# Reading a nanobody interface on Prp

A phenylalanine on a β-strand, an aromatic landmark among mostly polar neighbours, marks this site on Prp, the ribosomal processing cysteine protease of Bacillota. The site extends across strands, a loop and a helix.

Target sequence: MIKIKIEETNEHIHIEVKGHANYNIVGQDIVCSAISALLQTLCYSLEELTIDKVNVSLESGNSFVSIYKPHCKSRTLVGSFFIGCREIANLYSDYVEVVKTKDE

Starting nanobody: EVQLVESGGGVVQPGGSLRLSCAASGFDFSKYTMSWVRQAPGKGPEWVSSIGNLRGRTYYADSVKGRFTISRDNSKNTLYLQMNSLRPEDTALYYCAREAPGYWGAFDKSSQGTLVTVSS

Here is the predicted structure of the unmutated complex.
């Protein structure tokens, strides 16, 4: 199962993507490929389209993205990532879980 | 063992230039965001600059924008800081640091530092 955790505060956004879907064998797993495409798009979009400082680690089964003092562009990109991941989790609920928390 | 060893500090006149280097070993340098931090006498640490690990995006404190340039050479495991148009207020101990993976805003390793003195 892929577990996606998004934590948002006024001062930072932290995203963790852990695990594997195990929907199919390596190289044919469309669920893993879909999440990977969304994550890579997010990371490169943050660097190319925003001014915000980003710390990224992209490793199979253990990836993170951290954004310092995110402005509206970064928050929009994270929102898009969440929407995509949520829709995949709705279609493949045994293979993907998405949790989003906001600063209280 | 993770090591960061800096060099290139010294004494320069106002308006001068220095290039700092930071040699990294014991970890995959290419996977980390790297930073320069400085500490002036009697003051706390001040973040100076960072460079990302994806496409090498650079970030600068407002106090150094346009004067300092951070760069990295992943083939040499080396971080650089080119400091131009130096001012007396740039006088500080300069050290390099790597940002902790999976935890925002923390450095999990740093060098001991090299002294930069800007004075006539």
């Amino acid at each position: 199962m892929i577990k996606i955790k998004i934590e948002e505060t006024n001062e930072h956004i932290h995203i963790e993507v852990k695990g594997h879907a195990n929907y199919n064998i390596v190289g044919q797993d469309i669920v893993c490929s879909a999440i990977s495409a969304l994550l890579q798009t997010l990371c490169y979009s943050l660097e190319e389209l925003t001014i915000d400082k980003v710390n990224v680690s992209l490793e199979s089964g253990n990836s993170f993205v951290s954004i310092y003092k995110p402005h509206c562009k970064s928050r929009t990109l994270v929102g898009s990532f969440f929407i995509g991941c949520r829709e995949i989790a709705n279609l493949y609920s045994d293979y993907v879980e998405v949790v989003k928390t906001k600063d209280e | 063992e993770v090591q960061l060893v800096e060099s290139g500090g010294g004494v320069v006149q106002p308006g001068g230039s220095l290039r700092l280097s930071c040699a990294a070993s014991g970890f995959d340098f290419s996977k980390y965001t790297m930073s320069w931090v400085r500490q002036a006498p009697g003051k706390g640490p001040e973040w100076v600059s960072s460079i990302g690990n994806l496409r090498g995006r650079t970030y600068y404190a407002d106090s150094v924008k346009g004067r300092f340039t951070i760069s990295r050479d992943n083939s040499k495991n080396t971080l650089y800081l080119q400091m131009n148009s130096l001012r007396p207020e740039d006088t500080a101990l300069y050290y390099c640091a790597r940002e902790a993976p999976g935890y925002w805003g923390a450095f999990d390793k740093s060098s001991q530092g090299t002294l930069v003195t800007v004075s006539s």

Every structure and binding outcome here comes from computational prediction, not measurement. Numbering is sequential along each chain, rather than by an antibody scheme. Replacements are always in the nanobody, and each variant is built from and compared with the incumbent, the best design so far.

## T33Q, N53S, P101F and G102R

Together, T33Q, N53S, P101F and G102R have a large positive predicted effect, and this variant becomes the incumbent. R102 keeps glycine's backbone hydrogen bond to target H14, packs against that histidine and forms salt bridges with target E7 and E16. F101 still touches target F64 and adds backbone bonds to target S66 and Y68.

Q33 packs against target N55, where threonine made a hydrogen bond, and S53 preserves the bond to the backbone of target V56. The new charge pairing plausibly helps, but no replacement is isolated here.

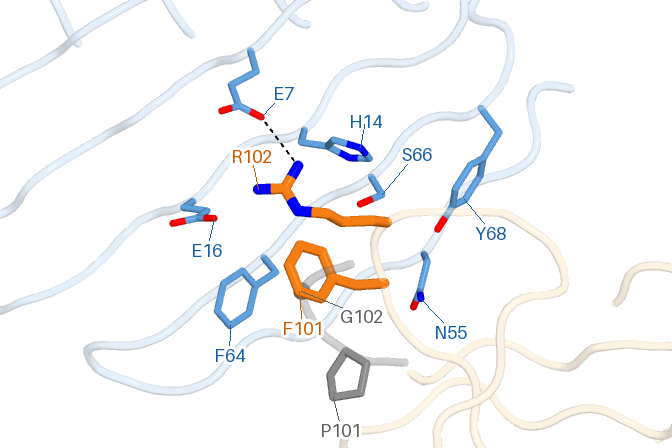
P101F and G102R near target E7, H14, E16 and F64, with old side chains gray, new ones orange and target residues blue. In every panel, a dashed line is a polar contact in that particular model; a bond that most other predictions lack is treated as absent in the text.

## F101P

F101P makes binding more likely, by the model, and is carried forward in the new incumbent. The restored proline gives up the backbone bonds to target S66 and Y68 but rests against target H14 as well as F64. Binder R102 shifts its backbone bond from target H14 to S66, and binder Y32 engages target E59. Proline's ring restricts the backbone, which may hold the loop in a suitable shape.

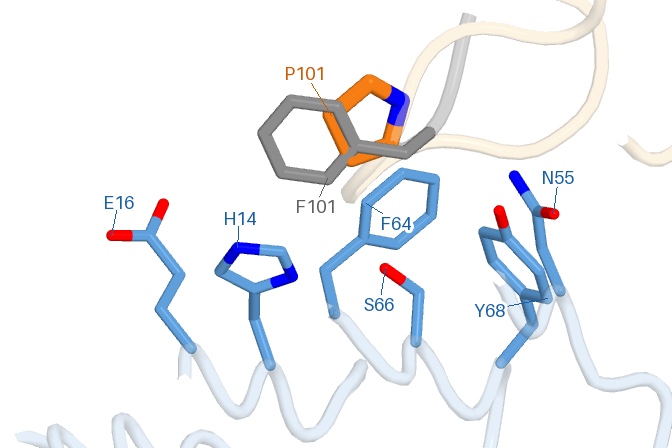
F101P beside target H14, F64, S66 and Y68.

## K31T, S53N, P101Y and Y103P

The predicted effect of K31T, S53N, P101Y and Y103P is strongly negative. The original residues touch target S57, E59, V56, H14, F64 and H12. The variant cannot be placed reliably, so which contacts fail is unknown.

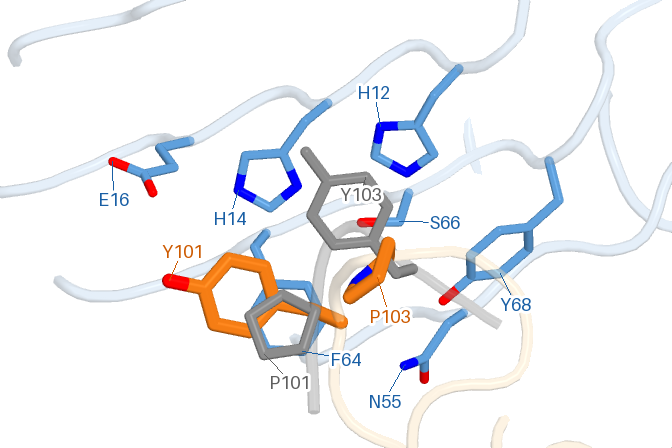
P101Y and Y103P with target H12, H14 and F64.

## R55E, R57N, Y59Q and P101L

With R55E, R57N, Y59Q and P101L, modelled binding is far less likely, and no dependable arrangement emerges. In the incumbent, R55 lies against target Y44, while R57 and Y59 bond to the target backbone at T50, D52 and V54. Shorter side chains may not reach, though losing P101 could also explain the result.

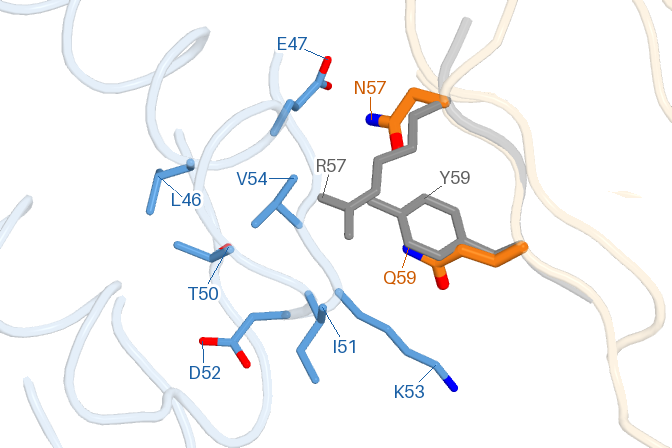
R57N and Y59Q, overlaid on the incumbent's pose, near target E47, T50, D52 and V54.

## R57P, P101D, R102K and Y103F

Combining R57P, P101D, R102K and Y103F is strongly negative in the prediction, and the binding mode becomes uncertain. Proline cannot reproduce R57's side-chain hydrogen bonds, and aspartate puts a charge where P101 meets target F64. Either could contribute.

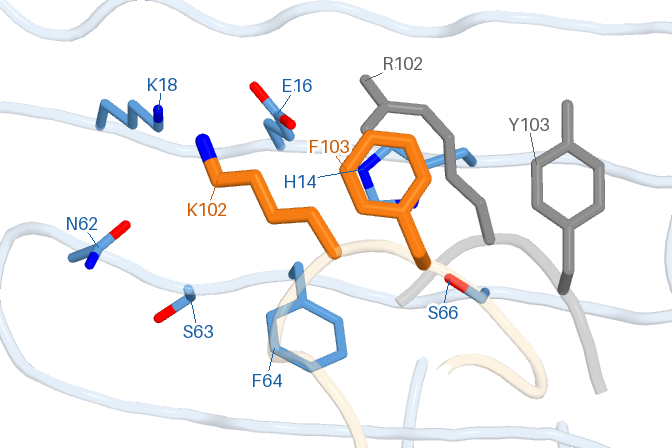
R102K and Y103F, superimposed on the incumbent's pose, near target H14, E16 and S66.

## P101L

P101L alone leaves the nanobody much less likely to bind, by the model. Proline's fit against target H14 and F64 gives way to a complex with no trustworthy geometry. Hydrophobicity by itself is apparently insufficient here.

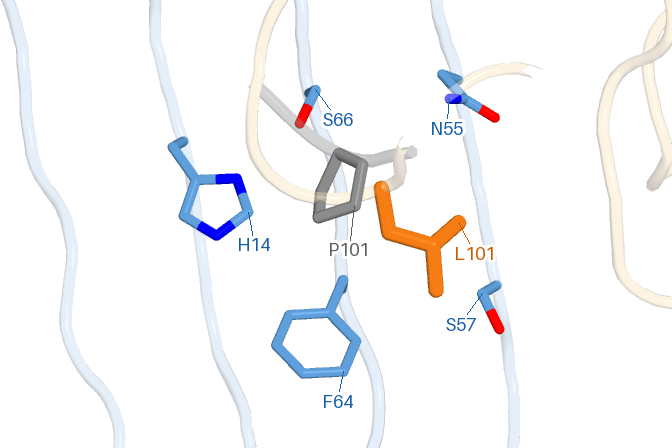
P101L next to target H14 and F64.

## Q33N

Q33N has a large negative predicted effect. Glutamine bonds to the backbone of target V54 and lies against target N55. Asparagine has the same amide on a chain one methylene shorter, so reach may matter, although there is no reliable structure to check.

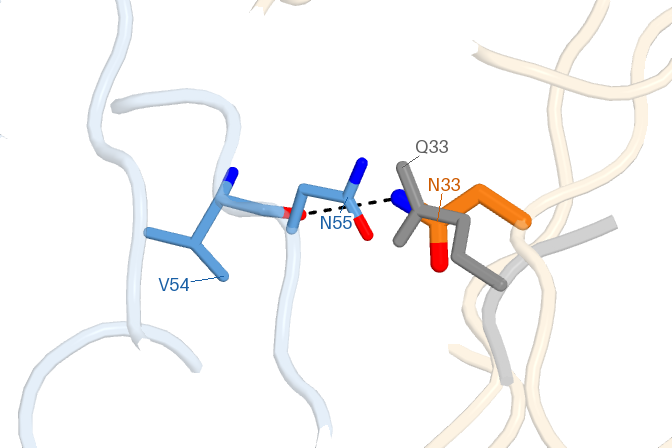
Q33N beside target V54 and N55.

## P101M

The model makes P101M far less likely to bind. Methionine retains contact with target F64 and gains a backbone bond to target S66, but leaves target H14. Elsewhere, binder Y32 loses target E59 and binder Q33 loses its bond to target V54, suggesting that the disturbance spreads beyond one loop.

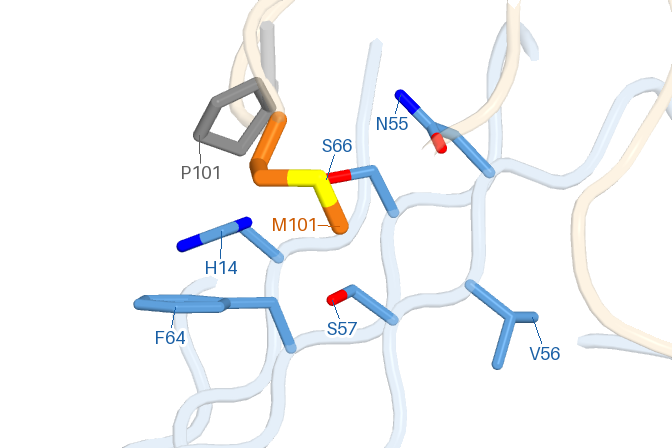
P101M among target H14, F64 and S66.

## P101N

For P101N, the predicted effect is negative. Asparagine only grazes target N55, F64 and S66 in place of proline's packing, and binder Q33, R102 and Y103 also lose contacts. The contacts do not explain why it costs less than methionine.

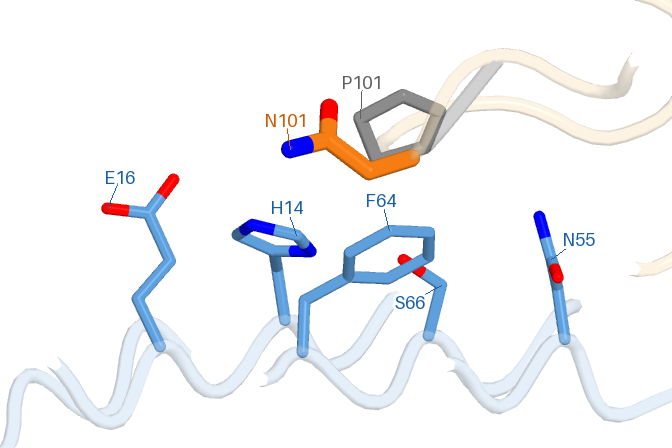
P101N with target H14, N55, F64 and S66.

## S53H, E99L, P101I and W104S

S53H, E99L, P101I and W104S sharply lower the predicted likelihood of binding, leaving no settled placement. Binder E99 has little contact to lose. However, the variant also removes the proline, enlarges the serine beside target V56 and discards the tryptophan that covers target K53 and Y68.

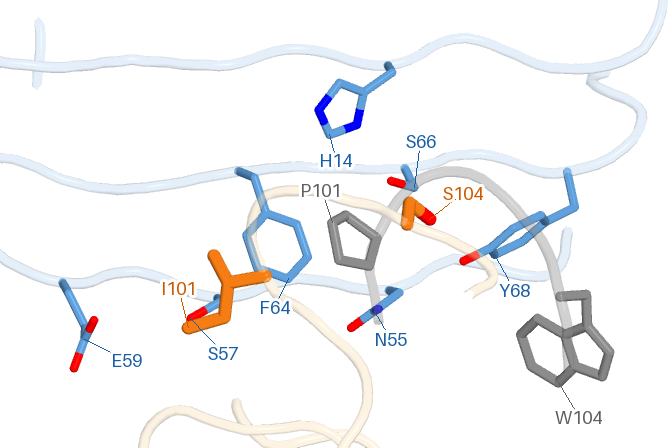
P101I and W104S, laid onto the incumbent's pose, near target H14, F64 and Y68.

## D28E, Q33L, L54I and R102I

A strongly negative prediction follows D28E, Q33L, L54I and R102I. The new contacts are uncertain, but nonpolar side chains cannot supply Q33's hydrogen bond or R102's salt bridges. Isoleucine also reshapes position 54, where leucine nestles among target C43, Y44, E47, V56 and L58.

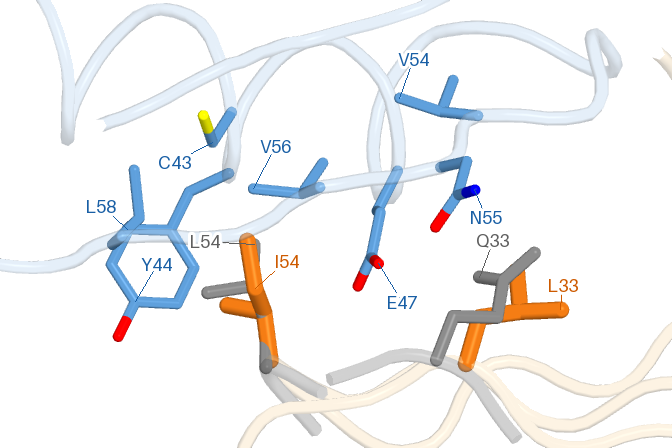
L54I and Q33L with target Y44, V54, N55 and V56.

## D28T, Q33T, A100D and R102G

The variant carrying D28T, Q33T, A100D and R102G is much less likely to bind, by the model. G102 forfeits the salt bridges to target E7 and E16, and D100 loses alanine's backbone bond to target N55. T33 bonds to target N55 instead of V54, while position 28 loses only a marginal contact. A new salt bridge from binder E99 to target K53 appears not to compensate.

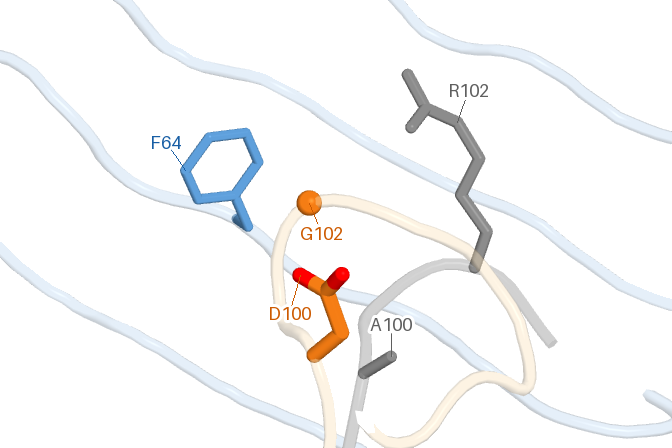
R102G and A100D near target F64, with the incumbent laid onto the new pose.

## R55V, R102E, Y103W and W104Q

For R55V, R102E, Y103W and W104Q, the computed effect is large and negative, with no credible docking geometry. Glutamate at 102 may repel target E7 and E16. The other replacements alter side chains that touch target Y44, H12, K53 and Y68, so the cause remains open.

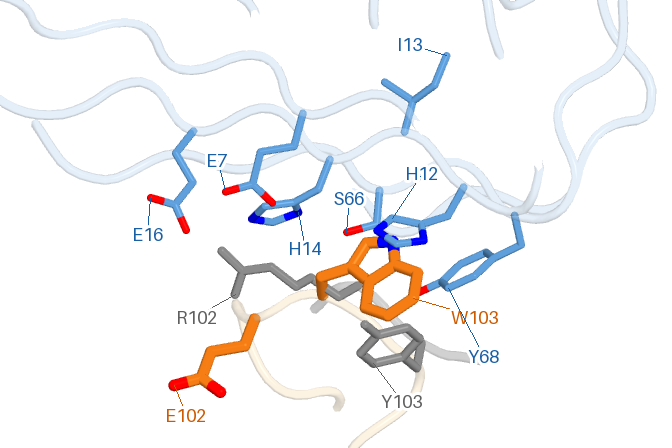
R102E and Y103W, overlaid on the incumbent's pose, near target E7, H12 and E16.

## S53K, L54F, Y59I and P101F

Predicted binding becomes far less likely with S53K, L54F, Y59I and P101F, and the nanobody's orientation is unresolved. Larger residues at 53 and 54 may crowd target V56 and the adjacent helix. Isoleucine also lacks the hydroxyl with which Y59 can bond to target V54.

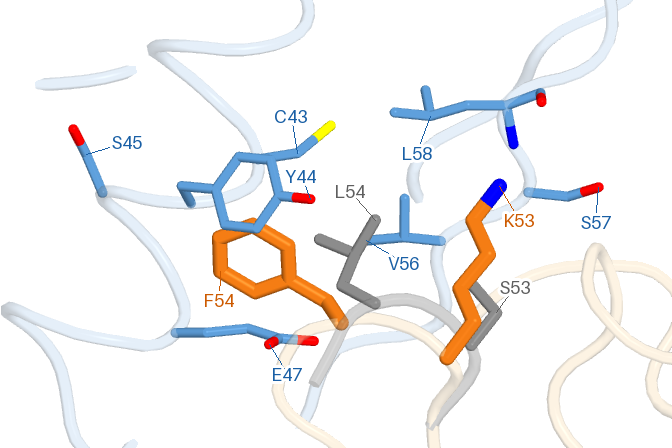
L54F and S53K, placed on the incumbent's pose, beside target Y44, E47 and V56.

## Q33L, L54I, R55K and R102K

Q33L, L54I, R55K and R102K together have a strongly negative predicted effect and yield no convincing complex. Most are conservative replacements, but Q33L removes the amide that bonds to target V54. Its share of the loss cannot be separated from the rest.

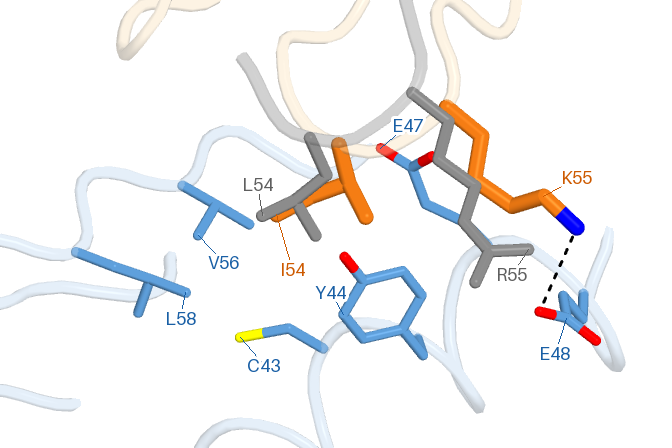
L54I and R55K beside target C43, Y44, E47 and E48.

## K31R, S53T, Y59A and Y103F

By the model, K31R, S53T, Y59A and Y103F make binding much less likely. Y59A is the most drastic chemical change, removing the side chain that lies on target K53 and bonds to target V54. Without a dependable structure, it is only a suspect.

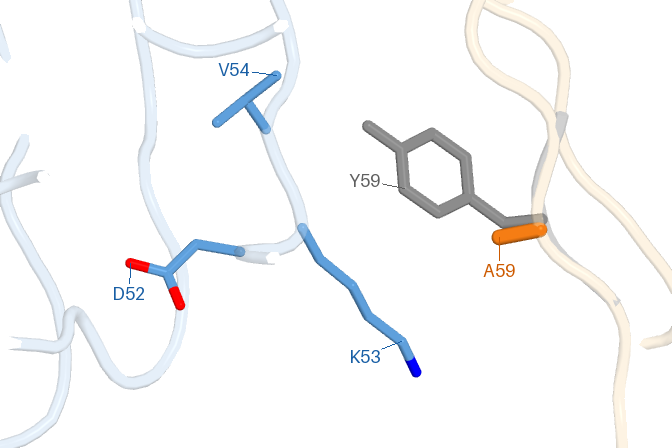
Y59A, superimposed on the incumbent's pose, near target D52, K53 and V54.

## R102G

On its own, R102G is strongly negative in the prediction. Glycine makes a backbone bond to target H14, but the packing there and the salt bridges to target E7 and E16 disappear. Binder Y32 and Q33 lose contacts too. This reversal isolates arginine's contribution to the incumbent.

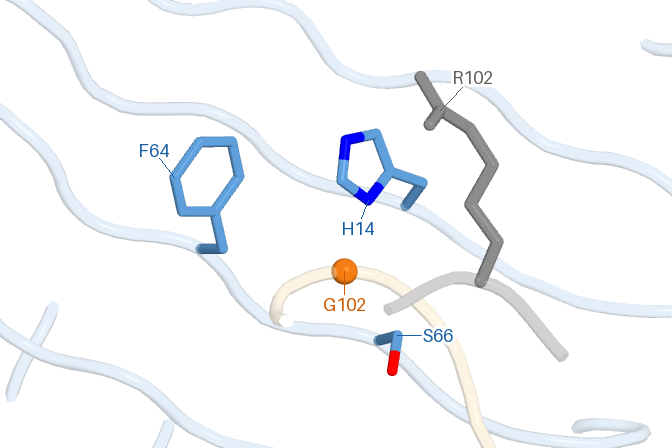
R102G near target H14, F64 and S66, with the incumbent laid onto the new pose.

## R102K

The predicted effect of R102K is roughly neutral, so the incumbent stays. Lysine keeps the salt bridge to target E7, the packing against target H14 and the backbone bond to target S66. The bridge to target E16 goes, as does binder P101's contact with target H14. A long, positive side chain seems to matter more than arginine specifically.

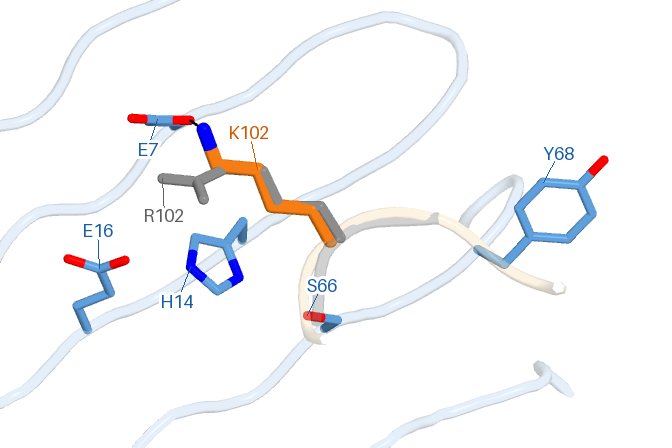
R102K among target E7, H14, E16 and S66.

## What the predictions favor on Prp

The best design is the one produced by F101P. It differs from the start by T33Q, N53S and G102R, has a confidently modelled interface and is predicted to be far more likely to bind.

Final sequence: EVQLVESGGGVVQPGGSLRLSCAASGFDFSKYQMSWVRQAPGKGPEWVSSIGSLRGRTYYADSVKGRFTISRDNSKNTLYLQMNSLRPEDTALYYCAREAPRYWGAFDKSSQGTLVTVSS

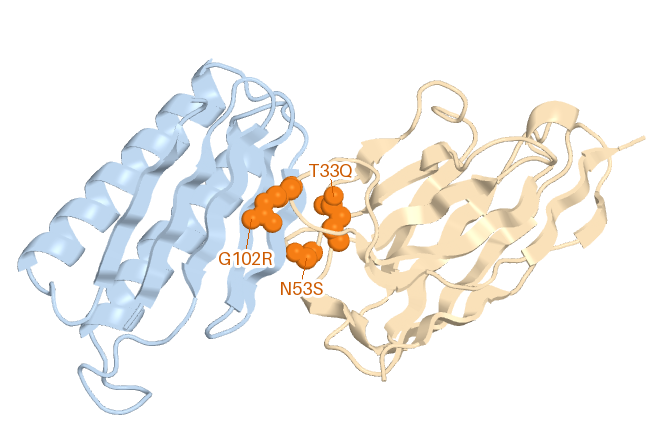
The final complex, with the target pale blue, the nanobody pale orange and side chains that differ from the start as orange spheres.

Single replacements give the firmest guidance. The predictions favor arginine or lysine at binder position 102, facing target E7 and H14, and proline at 101, against target F64. At binder position 33 they prefer glutamine, which reaches the backbone of target V54, to the shorter asparagine.

Support for the remaining positions comes from contacts and combined replacements. In the binder, small polar S53 bonds to a target strand, L54 and R55 lie against the helix, and R57 and Y59 reach target backbone groups. Binder K31 and Y32 meet target E59, while aromatic Y103 and W104 cover target H12, K53 and Y68.

The predictions argue against losing the positive side chain at 102, replacing the proline at 101, shortening the glutamine at 33 or altering several of these established contacts at once.